Target, glutamyl-tRNA synthetase from Actinomycetes: MLDAALAALTSVTDWTAPLIEAALKDALIEGLALKPRKAFSPIRVAATGTTVSPPLFESLELLGRDRSMQRLRAARQLVGHA

Starting antibody Fv, with VH and VL each numbered sequentially: VH: QVQLQESGAEVMKPGASVKISCKATGYTFTEADIEWMKQRPGGGLEYIGEINPKYGDTYYNEKFKGKATFTADTSSNTAYMQLSSLTSEDSAVYYCARDYKLDTYWGQGTTLTVSS VL: DIELTQSPATLSVTPGDSVSLSCRASQSVSWALHWYQQKSHEPPRLLIKYASTLDSGIPSRFSGSGSGTDFTLSINSVETEDFGMYFCGQDMIMPQTFGGGTKLEIK

Modelled complex:
Amino acid sequence: MLDAALAALTSVTDWTAPLIEAALKDALIEGLALKPRKAFSPIRVAATGTTVSPPLFESLELLGRDRSMQRLRAARQLVGHA
Amino acid sequence: QVQLQESGAEVMKPGASVKISCKATGYTFTEADIEWMKQRPGGGLEYIGEINPKYGDTYYNEKFKGKATFTADTSSNTAYMQLSSLTSEDSAVYYCARDYKLDTYWGQGTTLTVSS
Amino acid sequence: DIELTQSPATLSVTPGDSVSLSCRASQSVSWALHWYQQKSHEPPRLLIKYASTLDSGIPSRFSGSGSGTDFTLSINSVETEDFGMYFCGQDMIMPQTFGGGTKLEIK
């Protein structure tokens, strides 16, 4: 799941909340048929450190591409997925 | 034809514990999480939490931590919810549900009445 | 937790009327809002998923719209089998939460 999120976010051209949202929805909800609460909860924890936070996509926008990607990659390492 | 068959209605005294079962048929039990919901008379639905039957991972809504405990038995394709230290506030209909991709299937509900 | 506020609490109509039910979220749930119908002594039935997509087998007189915090379920030409309770539920943020419901009843 985090691998799919990282791949989708790599292709986002402008780091804005709407484009981040569209990329994640397409990859995780439509592509992997995941429920939103389950798809986004690990991303929310990785990016913000909590499961209860401001809107995720706006948070990723404010955090910026580099820091967002860094945190997601770090969380993937802890889970140990390829 | 997915089916979730819940155990029958229960009448319990305050302070007791009860274990509600949810037997799954018509799909591979380990491929989907089992969710549990509470509905009090005249009230809306409350999400209690869920269990992943394959790995046993659980999530509990904070409101129900210490109240509800989930287990799953893959040999019988049955999920269980135990409710402890029952009070009249636990009187409700309890549903198990399975979310699989784009589909959601609900059990028929188990009515719990807690009375002295 | 995301609070979902449904209005009105009760909606009394005659078969053939068209109606709209409102669901408002305390913060954005984007498009992850579902609508359920529940008749007496039955489990809820999914009607609309992801704000606007009809679930399989749901009559086309049902439709959903909205995004973010404001959502609407519309029923065009209510039929007698449509009376009952309607709930919205959000699936964006754990824990999943539901509205208090709107009762659709015969006038």
């Amino acid at each position: 799941m985090l691998d799919a999120a990282l791949a989708a976010l790599t292709s986002v051209t402008d780091w804005t909340a709407p484009l981040i949202e569209a990329a994640l929805k397409d990859a995780l909800i439509e592509g992997l048929a995941l429920k939103p609460r389950k798809a986004f909860s690990p991303i929310r924890v990785a990016a913000t450190g909590t499961t209860v936070s401001p809107p995720l996509f706006e948070s990723l926008e404010l955090l910026g591409r580099d820091r967002s990607m860094q945190r997601l990659r770090a969380a993937r390492q802890l889970v140990g997925h390829a | 034809q997915v089916q979730l068959q819940e155990s029958g209605a229960e009448v319990m005294k305050p302070g007791a514990s009860v274990k509600i079962s949810c037997k799954a048929t018509g799909y591979t039990f380990t491929e989907a999480d089992i969710e549990w919901m509470k509905q009090r008379p005249g009230g809306g639905l409350e999400y209690i939490g869920e269990i992943n039957p394959k790995y046993g991972d659980t999530y509990y809504n904070e409101k129900f931590k210490g109240k509800a405990t989930f287990t799953a038995d893959t040999s019988s394709n049955t999920a269980y919810m135990q409710l402890s230290s029952l009070t009249s506030e636990d009187s409700a209909v309890y549903y198990c549900a399975r979310d699989y991709k784009l589909d959601t299937y609900w059990g028929q509900g188990t009515t719990l009445t807690v009375s002295s | 937790d995301i609070e979902l506020t449904q209005s009105p609490a009760t909606l009394s109509v005659t078969p053939g009327d068209s109606v709209s039910l409102s669901c408002r979220a305390s913060q954005s749930v984007s498009w992850a809002l579902h609508w359920y119908q529940q008749k007496s002594h039955e489990p809820p039935r999914l009607l609309i998923k992801y704000a606007s997509t009809l679930d399989s087998g749901i009559p086309s007189r049902f439709s959903g719209s909205g995004s973010g915090t404001d959502f609407t379920l519309s029923i065009n030409s209510v039929e007698t089998e449509d009376f009952g309770m309607y709930f919205c539920g959000q699936d964006m943020i754990m824990p999943q939460t539901f509205g208090g419901g709107t009762k659709l009843e015969i006038k």

Every structure and outcome here is a computed view of the interface, not a laboratory measurement.

## Variant 1: VH D99S

VH D99 rests against target K35 and forms a salt bridge with target R37. Which is predicted to bind more tightly, VH D99S or the starting baseline?

Result: The variant, which becomes the baseline. Serine gives up the salt bridge but hydrogen-bonds to target K35, as does the VH D103 backbone. A small polar side chain may let that lysine settle against CDR-H3.

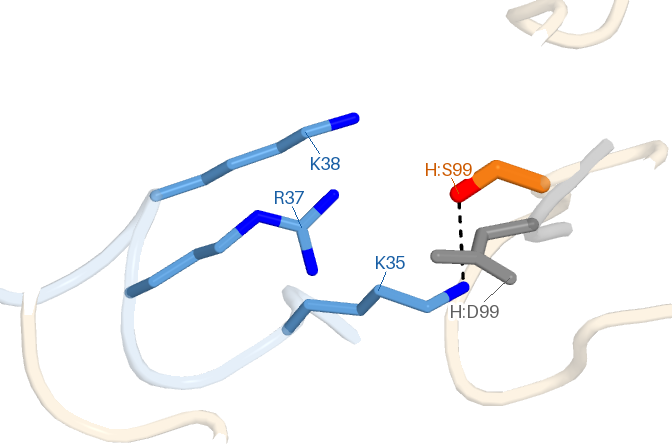
VH D99S with target K35, R37 and K38, showing the old side chain in gray, the new in orange and target residues in blue. The close-ups each come from a single predicted structure, whose polar contacts are dashed; the text follows the consensus of the predictions, so the two can differ.

## Variant 2: VH Y100M, VL Y50W

VH Y100 grazes target K35, while VL Y50 in CDR-L2 lies against target P36. Do VH Y100M and VL Y50W raise, lower or preserve predicted binding?

Result: They lower it. Methionine still grazes the lysine and tryptophan adds target I29, but CDR-H3 loses backbone hydrogen bonds to target K35 and some packing against target A33. Either mutation could be unsettling that loop.

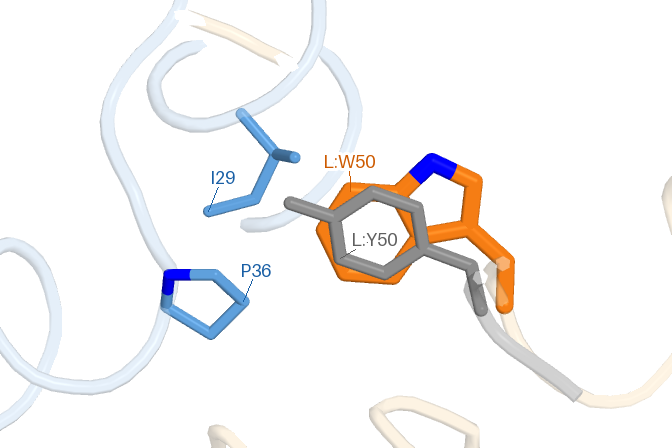
VL Y50W with target I29 and P36.

## Variant 3: VL D91E, VL I93A

In CDR-L3, VL D91 holds target R37 by a salt bridge and a backbone hydrogen bond, and VL I93 contacts target R44. Is VL D91E with VL I93A a predicted improvement?

Result: No, a step backward. Glutamate keeps those bonds and reaches target K35 and P36, but alanine only skims target R37 and R44, and VH S99 loses its hydrogen bond. These losses may outweigh new hydrogen bonds elsewhere.

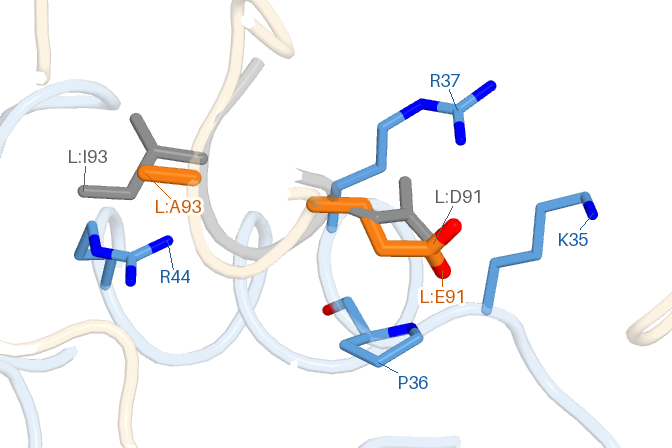
VL D91E and VL I93A with target K35, P36, R37 and R44.

## Variant 4: VH E31D, VL D55E

Neither VH E31 in CDR-H1 nor VL D55 in CDR-L2 touches the target consistently. Which is modelled as the tighter binder, the baseline or VH E31D with VL D55E?

Result: Neither; they look equivalent, so the baseline stays. Both replacements keep their charge and make no lasting contact, which probably explains the tie.

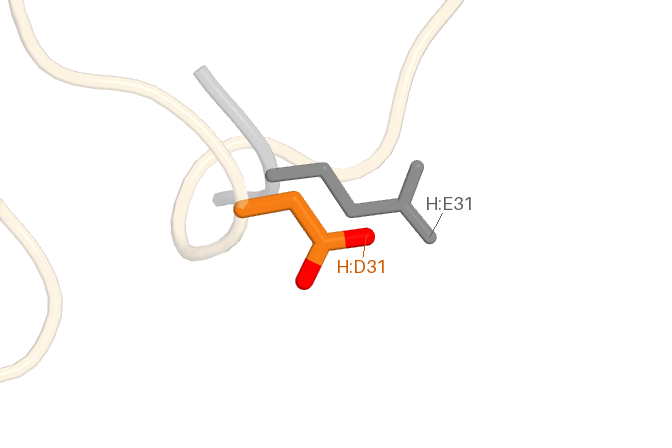
VH E31D, with no target residue near enough to draw.

## Variant 5: VL Q96R

VL Q96 in CDR-L3 sits against target R37. Is VL Q96R expected to strengthen, weaken or preserve binding?

Result: It weakens predicted binding. The new arginine puts a positive charge beside target R37, making repulsion a likely cause. VH S99 also loses its bond to target K35, and VH L102 its contact with target A33.

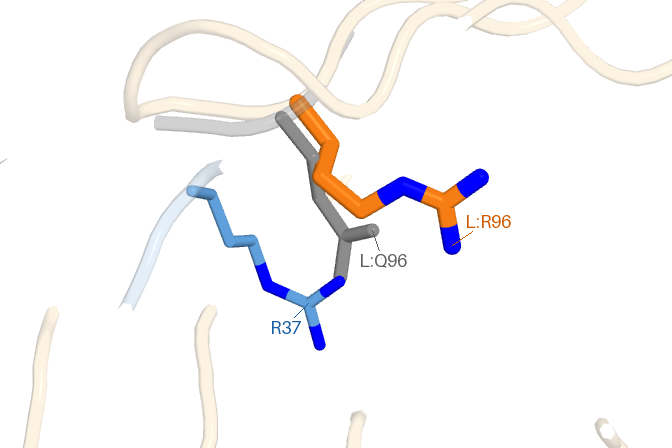
VL Q96R with target R37.

## Variant 6: VH K101M

VH K101 in CDR-H3 touches target A33, and its backbone hydrogen-bonds to target K35. Is VH K101M predicted to improve on the baseline?

Result: No, it does worse. Methionine still contacts target A33, but the backbone bond disappears. Lysine may favor a loop shape that presents this backbone to the target.

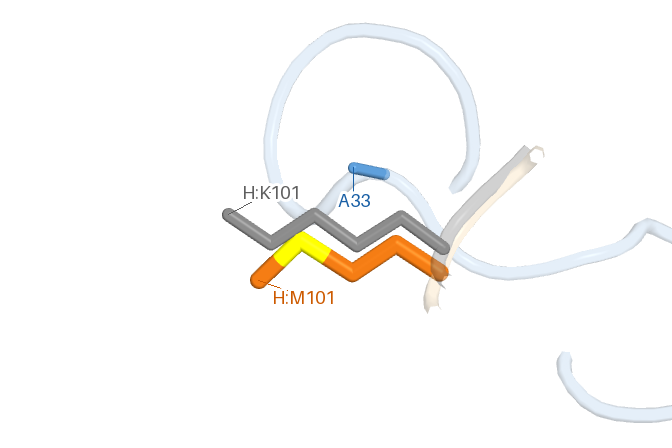
VH K101M with target A33.

## Variant 7: VH S99K, VL S30F

VH S99 hydrogen-bonds to target K35, and VL S30 in CDR-L1 brushes target E21 and F57. Which has tighter predicted binding, VH S99K with VL S30F or the baseline?

Result: The baseline, by far. The variant cannot be placed reliably on the target, so its contacts are unknown. A lysine facing target K35, R37 and K38 is plausibly repelled, though the phenylalanine may also contribute.

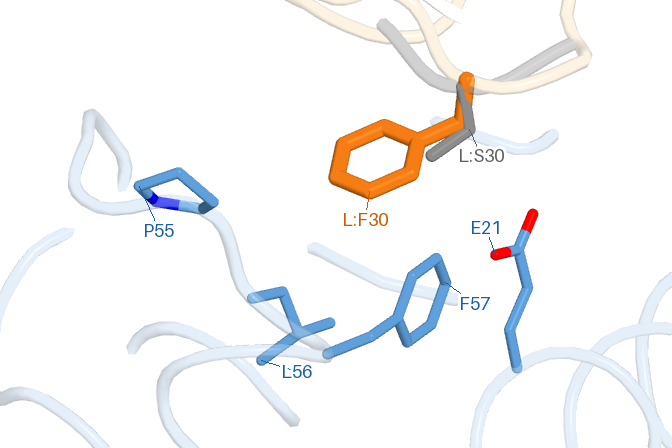
VL S30F with target E21, P55, L56 and F57.

## Variant 8: VH L102V

VH L102 in CDR-H3 nestles against target A33 and L34. Does VH L102V raise, lower or preserve computed affinity?

Result: It roughly preserves it, and leucine stays. Valine loses target L34 but keeps target A33 and forms a backbone hydrogen bond with it. This and new contacts elsewhere may offset the lost packing.

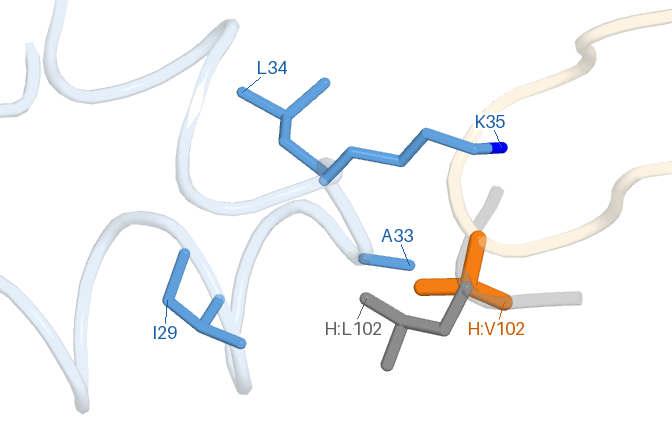
VH L102V with target I29, A33, L34 and K35.

## Variant 9: VH Y100D, VH K101Y

VH Y100 lightly touches target K35, while VH K101 contacts target A33 and bonds to target K35 through its backbone. Are VH Y100D and VH K101Y together a predicted advance?

Result: No, a setback. Aspartate hardly engages target K35. Tyrosine reaches target I29, but the backbone bonds from VH positions 101 and 103 vanish, suggesting that extra packing does not repay a disturbed loop.

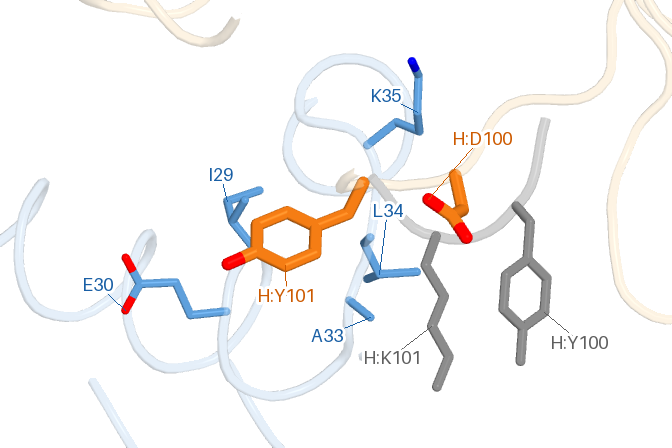
VH Y100D and VH K101Y with target I29, E30, A33, L34 and K35, the old binder overlaid on the new pose.

## Variant 10: VH E35D

VH E35 in CDR-H1 forms a salt bridge with target R37. Which is expected to bind more tightly, VH E35D or the baseline?

Result: The baseline. Aspartate keeps that bridge, and target K35 now pairs with VH D33, VH D35 and VH E50 while losing its bonds to the CDR-H3 backbone. The shorter acid may draw the lysine away from a more favorable position.

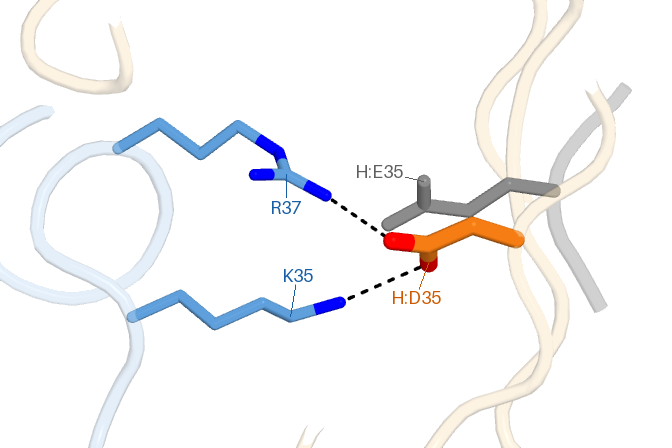
VH E35D with target K35 and R37.

## Variant 11: VH S99T

VH S99T adds a methyl group to the serine that hydrogen-bonds to target K35. Does predicted binding rise, fall or hold?

Result: It falls. Threonine touches target K35 without that bond, and the lysine trades the CDR-H3 backbone for VH D33, VH E35 and VH E50. The branched side chain probably crowds its site.

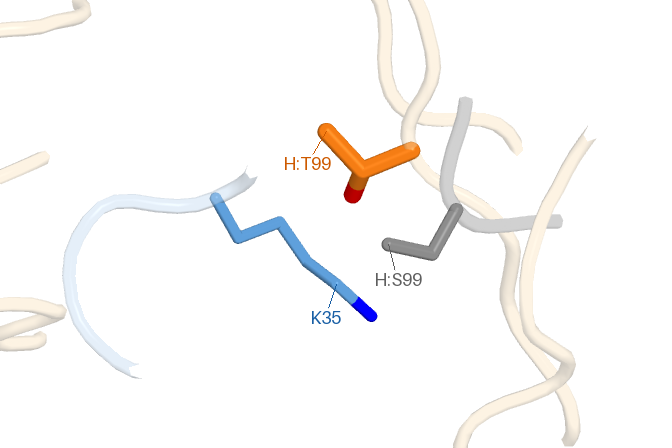
VH S99T with target K35, the old binder overlaid on the new pose.

## Variant 12: VL S28I, VL D91F

VL S28 in CDR-L1 just reaches target P55, while VL D91 grips target R37 through both side chain and backbone. Is VL S28I with VL D91F predicted to beat the baseline?

Result: No, it is far worse, and no dependable bound arrangement emerges. Replacing an acidic partner of target R37 with a bulky ring is the likelier cause, although the pair cannot be separated.

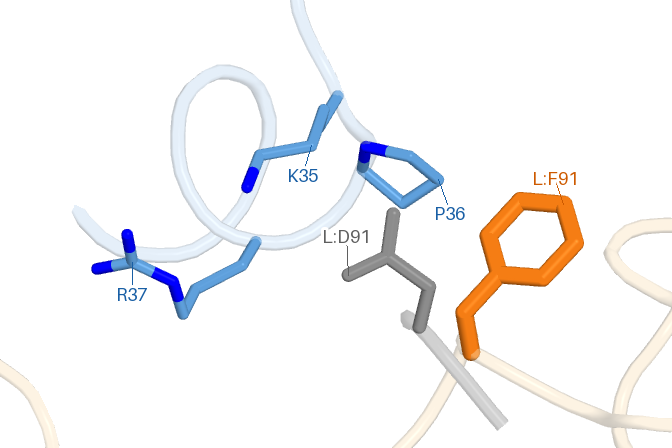
VL D91F with target K35, P36 and R37.

## Variant 13: VL Y50F

VL Y50F removes the hydroxyl from the ring lying against target P36. Which has the higher modelled affinity, variant or baseline?

Result: The variant, which becomes the baseline and retains VH D99S. Phenylalanine contacts target I29 as well as P36, and backbone hydrogen bonds appear from VH L102 to target A33 and from VL M92 to target R44. A plain ring seems to suit this nonpolar patch.

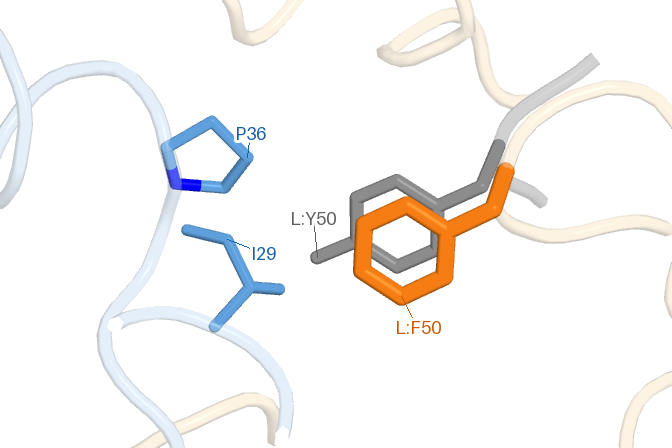
VL Y50F with target I29 and P36.

## Variant 14: VH D33G, VH D103I

VH D33 in CDR-H1 forms a salt bridge with target K38, and the VH D103 backbone bonds to target K35. Do VH D33G and VH D103I raise, lower or preserve predicted binding?

Result: They lower it sharply, leaving the pose too uncertain to read contacts. Removing both acids probably spoils the charge match with this basic surface, though neither mutation can be blamed alone.

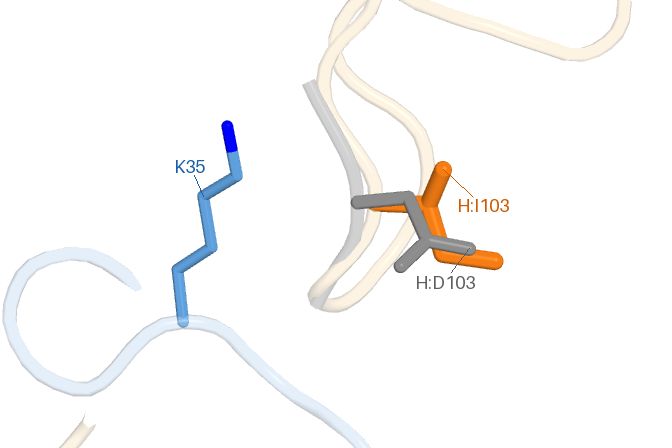
VH D103I with target K35.

## Variant 15: VH S99G

In the current baseline, VH S99 hydrogen-bonds to target K35 and K38. Is VH S99G a predicted improvement?

Result: No, it loses ground. Glycine scarcely meets target K35, and the VH K101 backbone bond is lost. Small size alone appears insufficient: the hydroxyl likely matters, and glycine may loosen the loop.

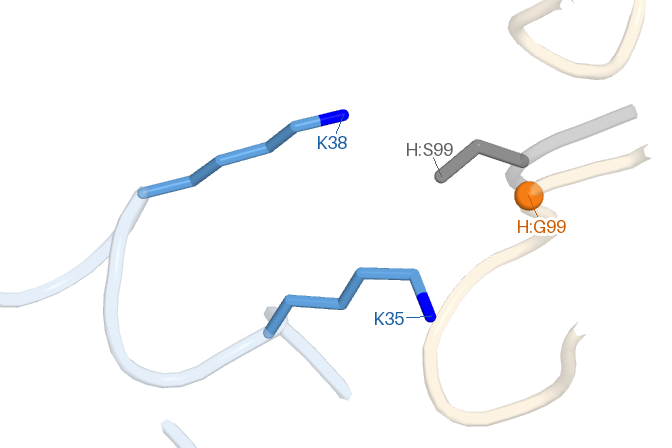
VH S99G with target K35 and K38.

## Variant 16: VH S99D

VH S99D restores the original aspartate where serine bonds to target K35 and K38. Which is predicted to hold the target more tightly, variant or baseline?

Result: The baseline. Aspartate forms salt bridges with target K35, R37 and K38, yet the VH K101 backbone releases target K35. Seating that lysine seems to matter more here than adding charge pairs.

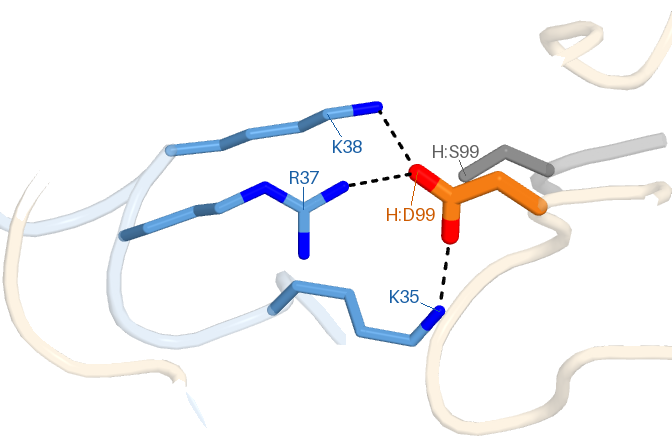
VH S99D with target K35, R37 and K38.

## Variant 17: VL I93M, VL M94F

In CDR-L3, VL I93 leans on target R44 and VL M94 on target R37. Do VL I93M and VL M94F raise, lower or preserve computed affinity?

Result: They raise it, and both are kept. Methionine adds target V52, phenylalanine adds target K38 and S41, and VL Q27 hydrogen-bonds to the target S53 backbone. The pair's broader packing probably outweighs the lost backbone bond between VH L102 and target A33.

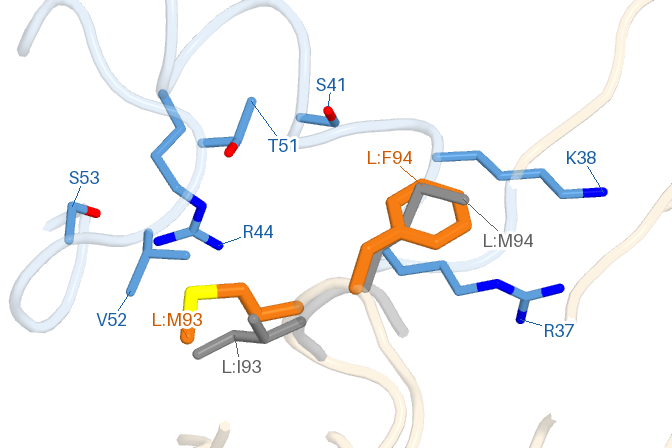
VL I93M and VL M94F with target R37, K38, S41, R44, T51, V52 and S53.

## What the target wants

The best design carries VH D99S, VL Y50F, VL I93M and VL M94F. Its interface is confidently modelled, and it is predicted to bind far better than the start.

Final sequence: VH: QVQLQESGAEVMKPGASVKISCKATGYTFTEADIEWMKQRPGGGLEYIGEINPKYGDTYYNEKFKGKATFTADTSSNTAYMQLSSLTSEDSAVYYCARSYKLDTYWGQGTTLTVSS VL: DIELTQSPATLSVTPGDSVSLSCRASQSVSWALHWYQQKSHEPPRLLIKFASTLDSGIPSRFSGSGSGTDFTLSINSVETEDFGMYFCGQDMMFPQTFGGGTKLEIK

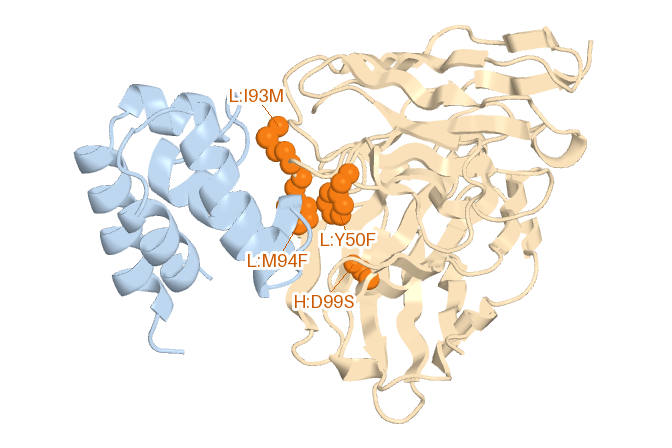
The final complex, with the target pale blue, the binder pale orange and side chains that differ from the start as orange spheres.

The predictions favor acids around target R37 and K38, supplied by VH D33, VH E35, VH E50 and VL D91. For target K35 they prefer hydrogen bonds, from a small, unbranched VH S99, from VH T104, and from the VH K101 and VH D103 backbones.

Around this polar center they favor nonpolar packing. VL W31, never varied, and VL F50 cover target I29 and P36, while VL M92 meets target F40. VL M93 and VL F94, tested only together, extend the contact to target V52 and S41. Leucine or valine serves at VH position 102, beside target A33.

The predictions argue against adding positive charge near target R37, removing or shortening the surrounding acids, and replacing VH S99 or VH K101. Even variants with extra salt bridges or larger rings are predicted to bind less well when target K35 loses its hold on the CDR-H3 backbone.